The target was a cysteine-rich CPCC domain-containing protein.

Target sequence: MIIETINTWNGEKFELVISSDGFCFCPVCGEKSNNKEWRPYDKTGLPSYDICSCGFEYGFDDSGVPPYENSWNNYRQKWLNNEIDQYFGKRKTKEEKIDQLKNIGL

Starting minibinder sequence: SLEEETEALLARLAEIYERTESPTLKEIAAHNYSDVKAALANGADDFLESRIAVMGGNPEEMLEEQARKHEEKLRERERRRRSGEGDGQ

Backbone model:
Amino acid sequence: MIIETINTWNGEKFELVISSDGFCFCPVCGEKSNNKEWRPYDKTGLPSYDICSCGFEYGFDDSGVPPYENSWNNYRQKWLNNEIDQYFGKRKTKEEKIDQLKNIGL
Amino acid sequence: SLEEETEALLARLAEIYERTESPTLKEIAAHNYSDVKAALANGADDFLESRIAVMGGNPEEMLEEQARKHEEKLRERERRRRSGEGDGQ
């Protein structure tokens, strides 16, 4: 597990979790990306405007201004509690979601 | 200069915001305007250079692409809700 620190334009910091083989995990749900070059936010904090399978839109659901962590935490709780469904892919049980969050140390 | 290019970008984003009837595009334009404005206030030159390079000479085209992706997500969520409920399993 590798931690990548992003220093944003407005002086905030946040961390992205990277697998040992170089894939970024979604900071909301812990899903592993399928492209080694992909990040949900770039090195300056600019959101990608991509959409995770959990439905979180980087740039929309985070208000677009760091700090992003509260937006991530709020969405994650709704997703864990089945208040928000998967946007794409198989629906997951709460146990599967909790296990997936271990990818980002939760 | 970077400052002149930044002010030009801000003006373009404000124009897009005022002109469009698309709620999604209004939100994206406002979002980008706020980011650029904050970056200018904080002297975040690397961010400004990156944003200007990405948006270049046609920020409206880029924002429209962002809006299309967002709207496709909304349509897919509606399809899954209907399919999941209508399918019944």
């Amino acid at each position: 597990m590798i931690i990548e620190t992003i220093n944003t334009w407005n002086g905030e910091k946040f961390e992205l979790v990277i697998s040992s083989d170089g894939f970024c995990f979604c900071p909301v749900c812990g899903e592993k990306s399928n492209n080694k070059e992909w990040r949900p936010y770039d090195k300056t904090g600019l959101p990608s405007y991509d959409i995770c399978s959990c439905g979180f839109e980087y740039g929309f659901d985070d208000s677009g201004v760091p700090p992003y962590e509260n937006s991530w935490n709020n969405y994650r709780q709704k997703w864990l509690n089945n208040e928000i469904d998967q946007y794409f892919g198989k629906r997951k049980t709460k146990e599967e979601k909790i296990d997936q969050l271990k990818n980002i140390g939760l | 200069s970077l400052e002149e290019e930044t002010e030009a970008l801000l003006a373009r984003l404000a124009e897009i915001y005022e002109r469009t009837e698309s709620p999604t595009l209004k939100e994206i334009a406002a979002h980008n305007y706020s980011d650029v404005k904050a970056a200018l206030a904080n002297g975040a030159d690397d961010f400004l250079e990156s944003r200007i390079a990405v948006m270049g000479g046609n920020p409206e085209e880029m924002l429209e692409e962002q809006a299309r992706k967002h709207e496709e997500k909304l349509r897919e969520r509606e399809r899954r809700r209907r399919s999941g409920e209508g399918d019944g399993q």

All structures and binding changes described here were predicted by computation, and none was measured.

The first trial made F47Y and S50R in the binder's third helix, whose earlier contacts were unknown because the starting design could not be placed reliably. The variant was expected to be a stronger binder and became the working design. Tyr47 lay against target Trp9 and Leu46, and Arg50 formed a salt bridge with target Asp42. Either could have anchored the helix.

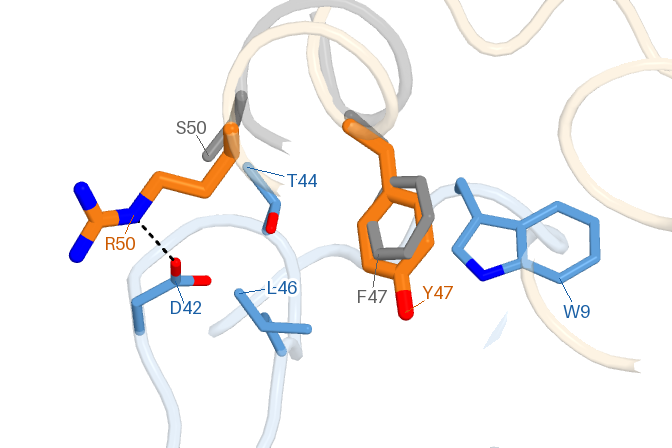
F47Y and S50R near target Trp9, Asp42 and Leu46, with old side chains gray, new ones orange and target residues blue. Throughout, dashed lines are the polar contacts of just the one model drawn; the discussion ignores those that don't recur across predictions.

Next came Y47L, at that same tyrosine, and R77H in helix 4, where Arg77 hydrogen-bonded to target Tyr75 and the backbone of Cys54 and Asp85. The pair was expected to hurt badly and was dropped. No dependable complex emerged, perhaps because leucine lacked the broad ring or histidine lacked arginine's reach.

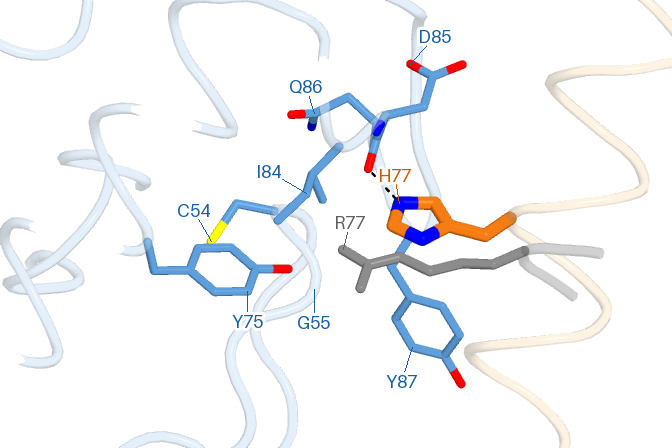
R77H near target Cys54, Tyr75 and Asp85.

The third trial made H31F and N32H in helix 2. His31 only grazed target Ser63, while Asn32 hydrogen-bonded to target Tyr49. These mutations were expected to help, and both stayed. Phe31 now rested on target Phe60 and His32 on Tyr49, suggesting that this aromatic surface welcomed rings packed against it.

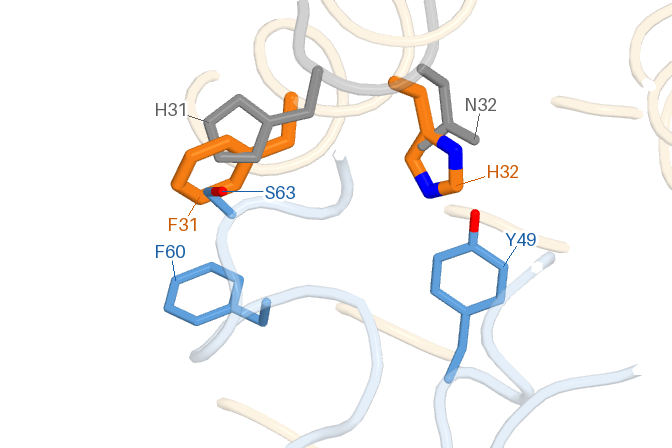
H31F and N32H beside target Tyr49, Phe60 and Ser63.

Then A8R changed a helix 1 alanine with no lasting target contact, and R50S replaced the arginine paired with target Asp42. A weaker binder was expected, so neither was kept. Arg8 found no steady partner, and Ser50 merely brushed target Asp42, Thr44 and Leu46. The lost salt bridge was a possible cause, though Arg8 could also have been responsible.

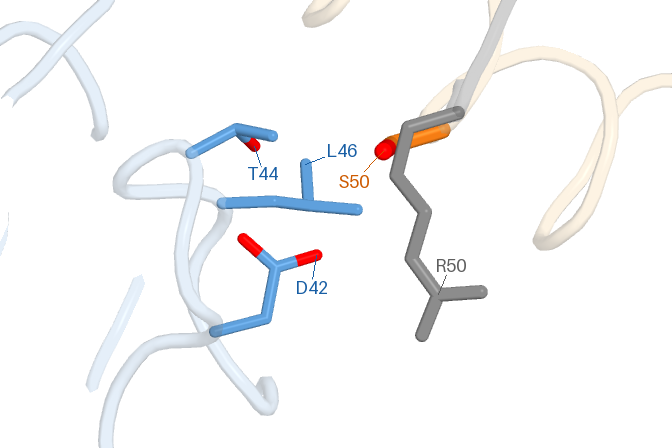
R50S near target Asp42, Thr44 and Leu46.

In the fifth trial, A38I and A39L enlarged two helix 2 alanines that touched target Trp9. The result was expected to be a much weaker binder and was set aside. It had no trustworthy placement, possibly because the bulkier side chains left too little room for the tryptophan.

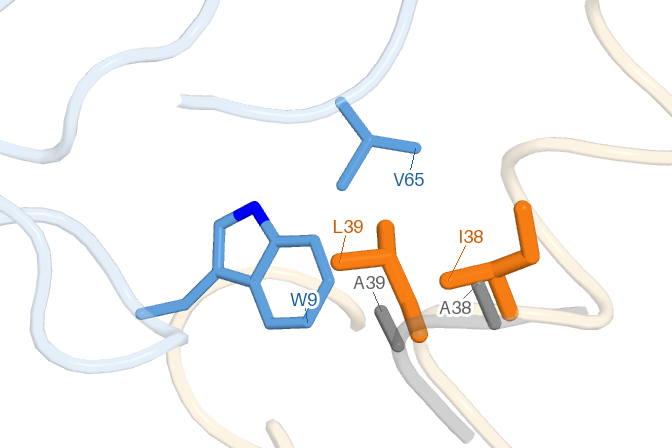
A38I and A39L beside target Trp9 and Val65.

H32N, tried alone, restored asparagine where the binder's histidine lay against target Tyr49. This was expected to hurt, and His32 remained. Asn32 recovered its hydrogen bond to Tyr49, so ring packing appeared to be worth more here than that bond.

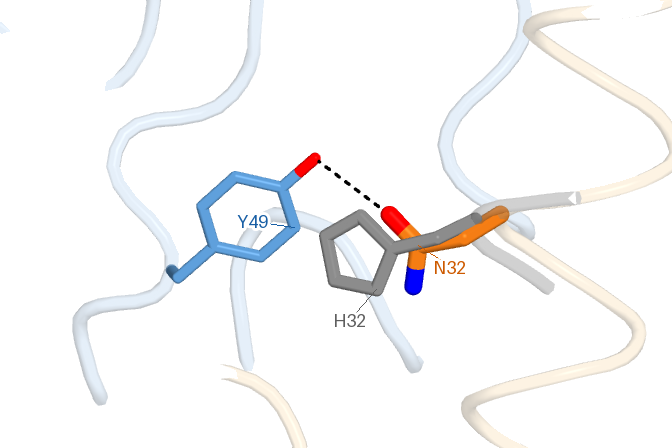
H32N beside target Tyr49.

The seventh trial combined V54L and K73D. Val54, in helix 3, touched target Leu46. Lys73, in helix 4, lay along target Ile51, Gly55, Glu57 and Tyr87, hydrogen-bonded to the Gly55 backbone, and formed salt bridges with Glu57 and Asp61. The mutations were expected to hurt severely and were discarded. No reliable arrangement was found. An aspartate facing two target acids would probably be repelled, although crowding by Leu54 may have contributed.

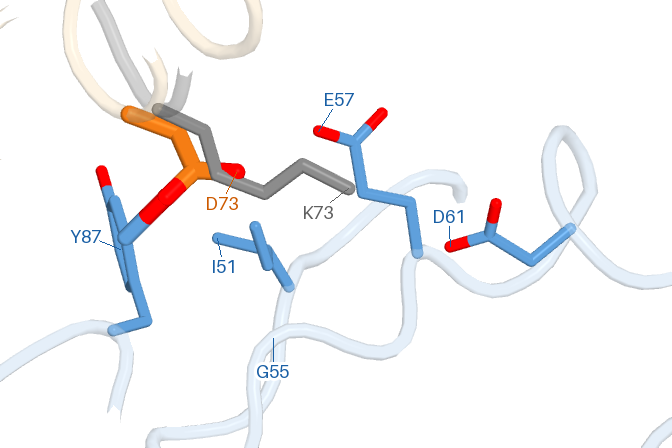
K73D among target Ile51, Gly55, Glu57, Asp61 and Tyr87.

R51Y and M62F followed. In helix 3, Arg51 leaned on target Leu46 and hydrogen-bonded to target Tyr49, which the binder's Met62 touched from helix 4. This variant, expected to be a stronger binder, became the working design. Both new residues kept those contacts, and binder Tyr47 also reached target Gly45. Stiffer aromatic side chains may have filled the same space with less loss of freedom.

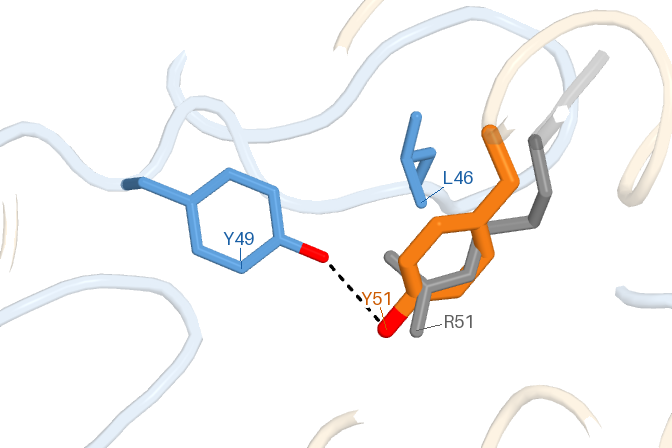
R51Y beside target Leu46 and Tyr49.

The ninth trial made R50S alone, where Arg50 paired with target Asp42 and rested on Thr44. It was expected to help and was carried forward. Ser50 hydrogen-bonded to Asp42, and binder Phe31 shifted from target Phe60 toward Gly64 and Val65. Binder Glu27 and Ala38 lost contact with target Phe60 and Trp9, respectively. The salt bridge was evidently dispensable here, so the fourth trial's result may have reflected A8R or the different neighboring residues.

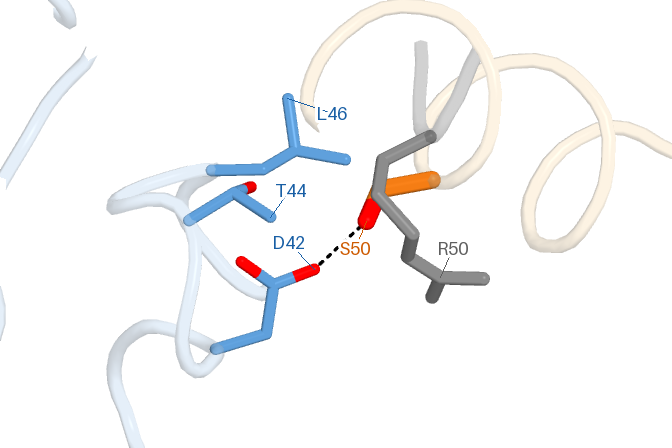
R50S with target Asp42, Thr44 and Leu46.

Y51W and H70N came next. Tyr51 touched target Leu46, while His70, in helix 4, hydrogen-bonded to target Glu57 and packed against it and Phe60. A far weaker binder was expected, and the working design stood. Yet Asn70 kept those contacts, and Trp51 touched target Leu46 and Tyr49. Binder Ala38 and Ala39 gained contact with target Trp9, while binder Val54 lost Leu46. The contacts did not readily explain so large a setback.

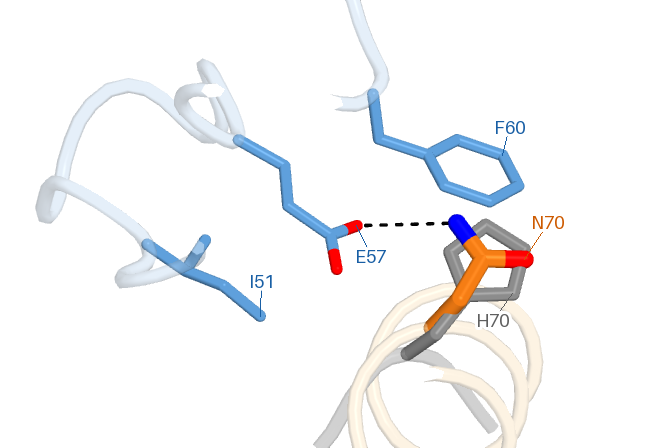
H70N near target Ile51, Glu57 and Phe60.

The eleventh trial paired Y47D with K69V. Tyr47 covered target Trp9, Thr44 and Leu46, while Lys69, in helix 4, formed a salt bridge with target Asp50 and a hydrogen bond to the Tyr49 backbone. The pair was expected to hurt greatly and was left behind. The binder could no longer be positioned with confidence, plausibly because aspartate suited a largely nonpolar patch poorly and valine could make neither of lysine's bonds.

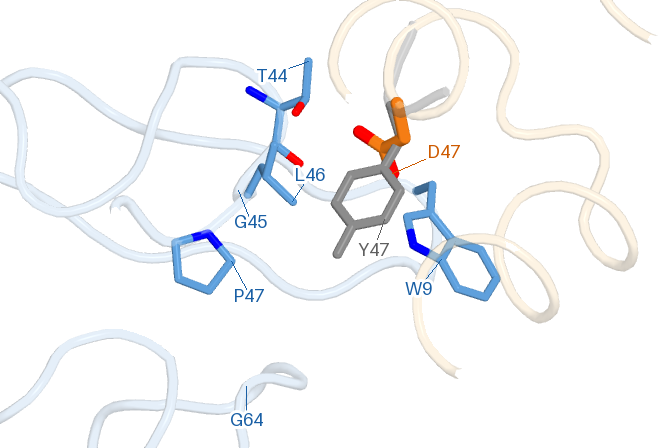
Y47D, overlaid on the working design's pose, near target Trp9, Thr44 and Leu46.

S50E then replaced the serine that hydrogen-bonded to target Asp42. The variant was expected to be a weaker binder, so serine stayed. Glu50 brought its negative charge close to that of Asp42, making repulsion the likely reason.

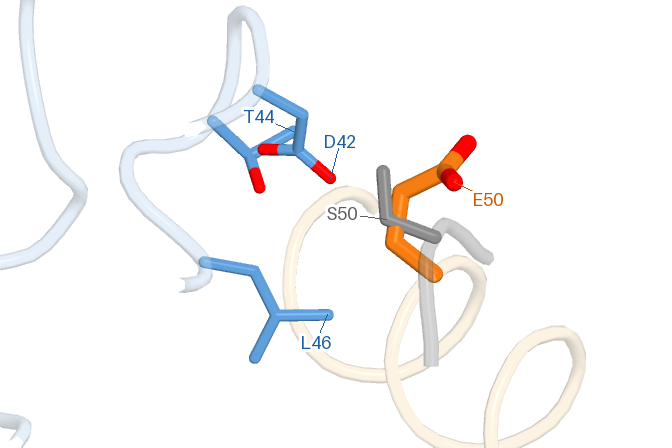
S50E near target Asp42, Thr44 and Leu46.

In the thirteenth trial, Y47F removed the hydroxyl from the ring on target Trp9, Thr44 and Leu46, and E76K reversed the charge of a helix 4 residue touching target Tyr87. Together they were expected to hurt, and neither was retained. Both positions kept their partners. Binder Glu27 regained target Phe60, binder Tyr51 hydrogen-bonded to target Tyr49, and binder Phe31 lost target Val65. These shifts pointed to no clear cause.

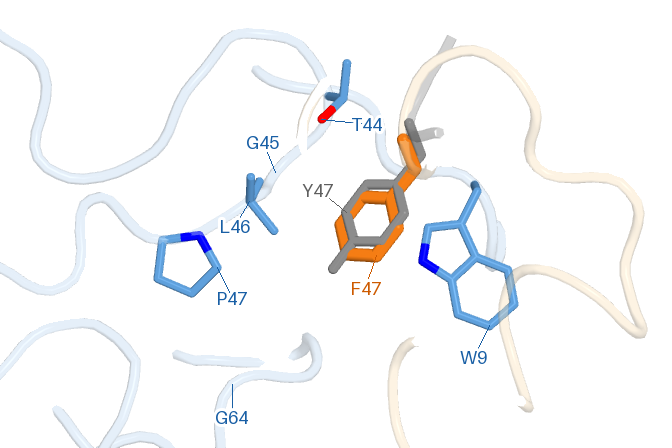
Y47F beside target Trp9, Thr44 and Leu46.

R77Y and G84E were tried next. Arg77 still bonded to target Tyr75 and the Cys54 and Asp85 backbone, while Gly84, in the binder's tail, skimmed target Arg91. Binding was expected to be about unchanged, and the working design was kept. Tyr77 hydrogen-bonded to the backbone of target Asp85 and Tyr87, packing along both and Gln86, and binder Ala38 regained target Trp9. Glu84 formed a salt bridge with Arg91 but sat near the like-charged Asp85. Gains and losses may have canceled.

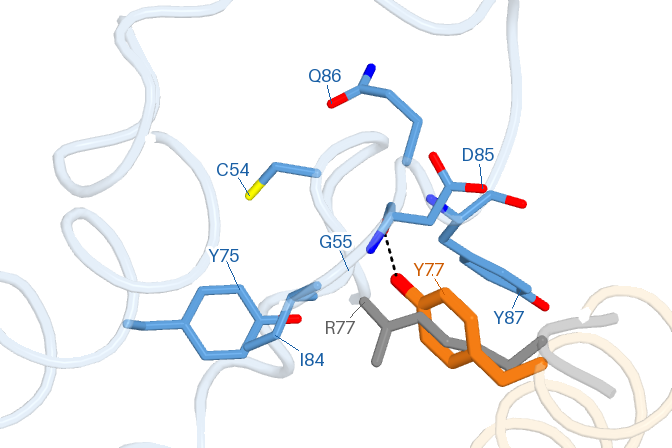
R77Y among target Cys54, Tyr75, Asp85, Gln86 and Tyr87.

The fifteenth trial made H70S, at the histidine on target Glu57 and Phe60, and E85F, at a tail residue that scarcely reached target Asp85 and Arg91. This design was expected to be a weaker binder and was not adopted. Phe85 settled against Arg91, while Ser70 kept the hydrogen bond to Glu57 but lost the packing, which may have been the cost.

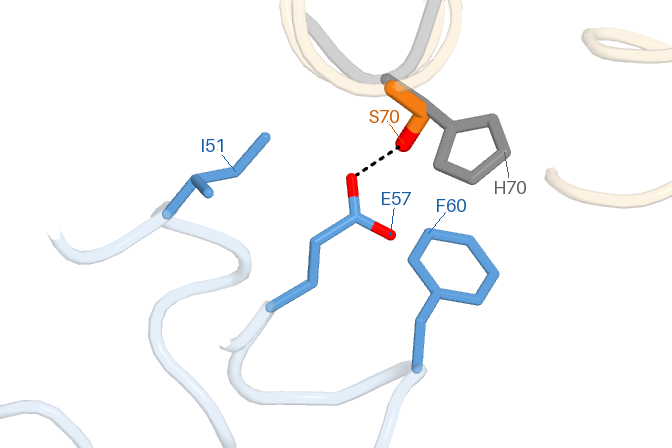
H70S near target Ile51, Glu57 and Phe60.

Then came Y51R and R80V. Tyr51 rested on target Leu46, while Arg80, in helix 4, lay against target Phe88 and hydrogen-bonded to the backbone of Gln86, Tyr87 and Gly89. The mutations were expected to hurt substantially and were rejected. Arg51 kept Leu46 and bonded to target Tyr49, but Val80 only grazed target Asp85 and Arg91. Binder Glu27 gained target Phe60, while binder Phe31 and Ser50 lost their links to target Val65 and Asp42. Losing Arg80's hold on the loop seemed the likeliest cause, though it was not tested alone.

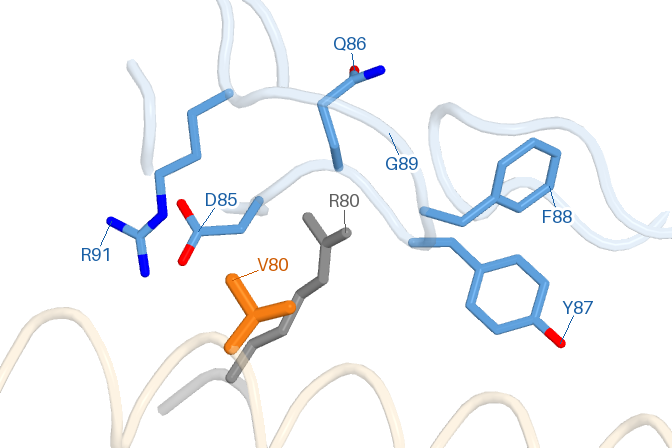
R80V near target Asp85, Gln86, Tyr87, Phe88, Gly89 and Arg91.

The best design overall came from the ninth trial and was expected to be a much stronger binder than the start, with a confidently predicted interface. It carried H31F, N32H, F47Y, R51Y and M62F, with position 50 back at serine.

Final sequence: SLEEETEALLARLAEIYERTESPTLKEIAAFHYSDVKAALANGADDYLESYIAVMGGNPEEFLEEQARKHEEKLRERERRRRSGEGDGQ

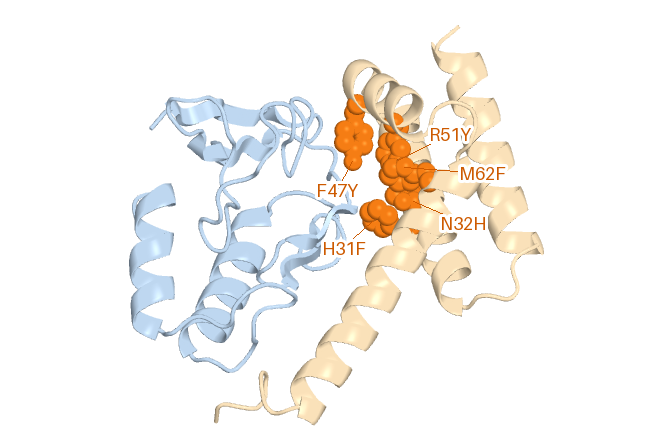
The whole final complex, with the target pale blue, the binder pale orange and side chains that differ from the start as orange spheres.

For this target, the predictions favored rings at binder positions 31, 32 and 62 around target Tyr49, with histidine at 32 supported by a single mutation. They also favored tyrosines at binder positions 47 and 51 over the target's Trp9 and Leu46 patch and, in the final setting, serine at 50 facing target Asp42. Along helix 4, they favored Lys69, His70 and Lys73 against the target's acids and Arg80 against its loop backbone, while position 77 appeared to accept arginine or tyrosine. Most of these preferences came from paired mutations, so individual credit remained uncertain. The predictions argued against acids at binder positions 47, 50 and 73, added bulk at 38 and 39 together, and shorter side chains at 69, 70 and 80.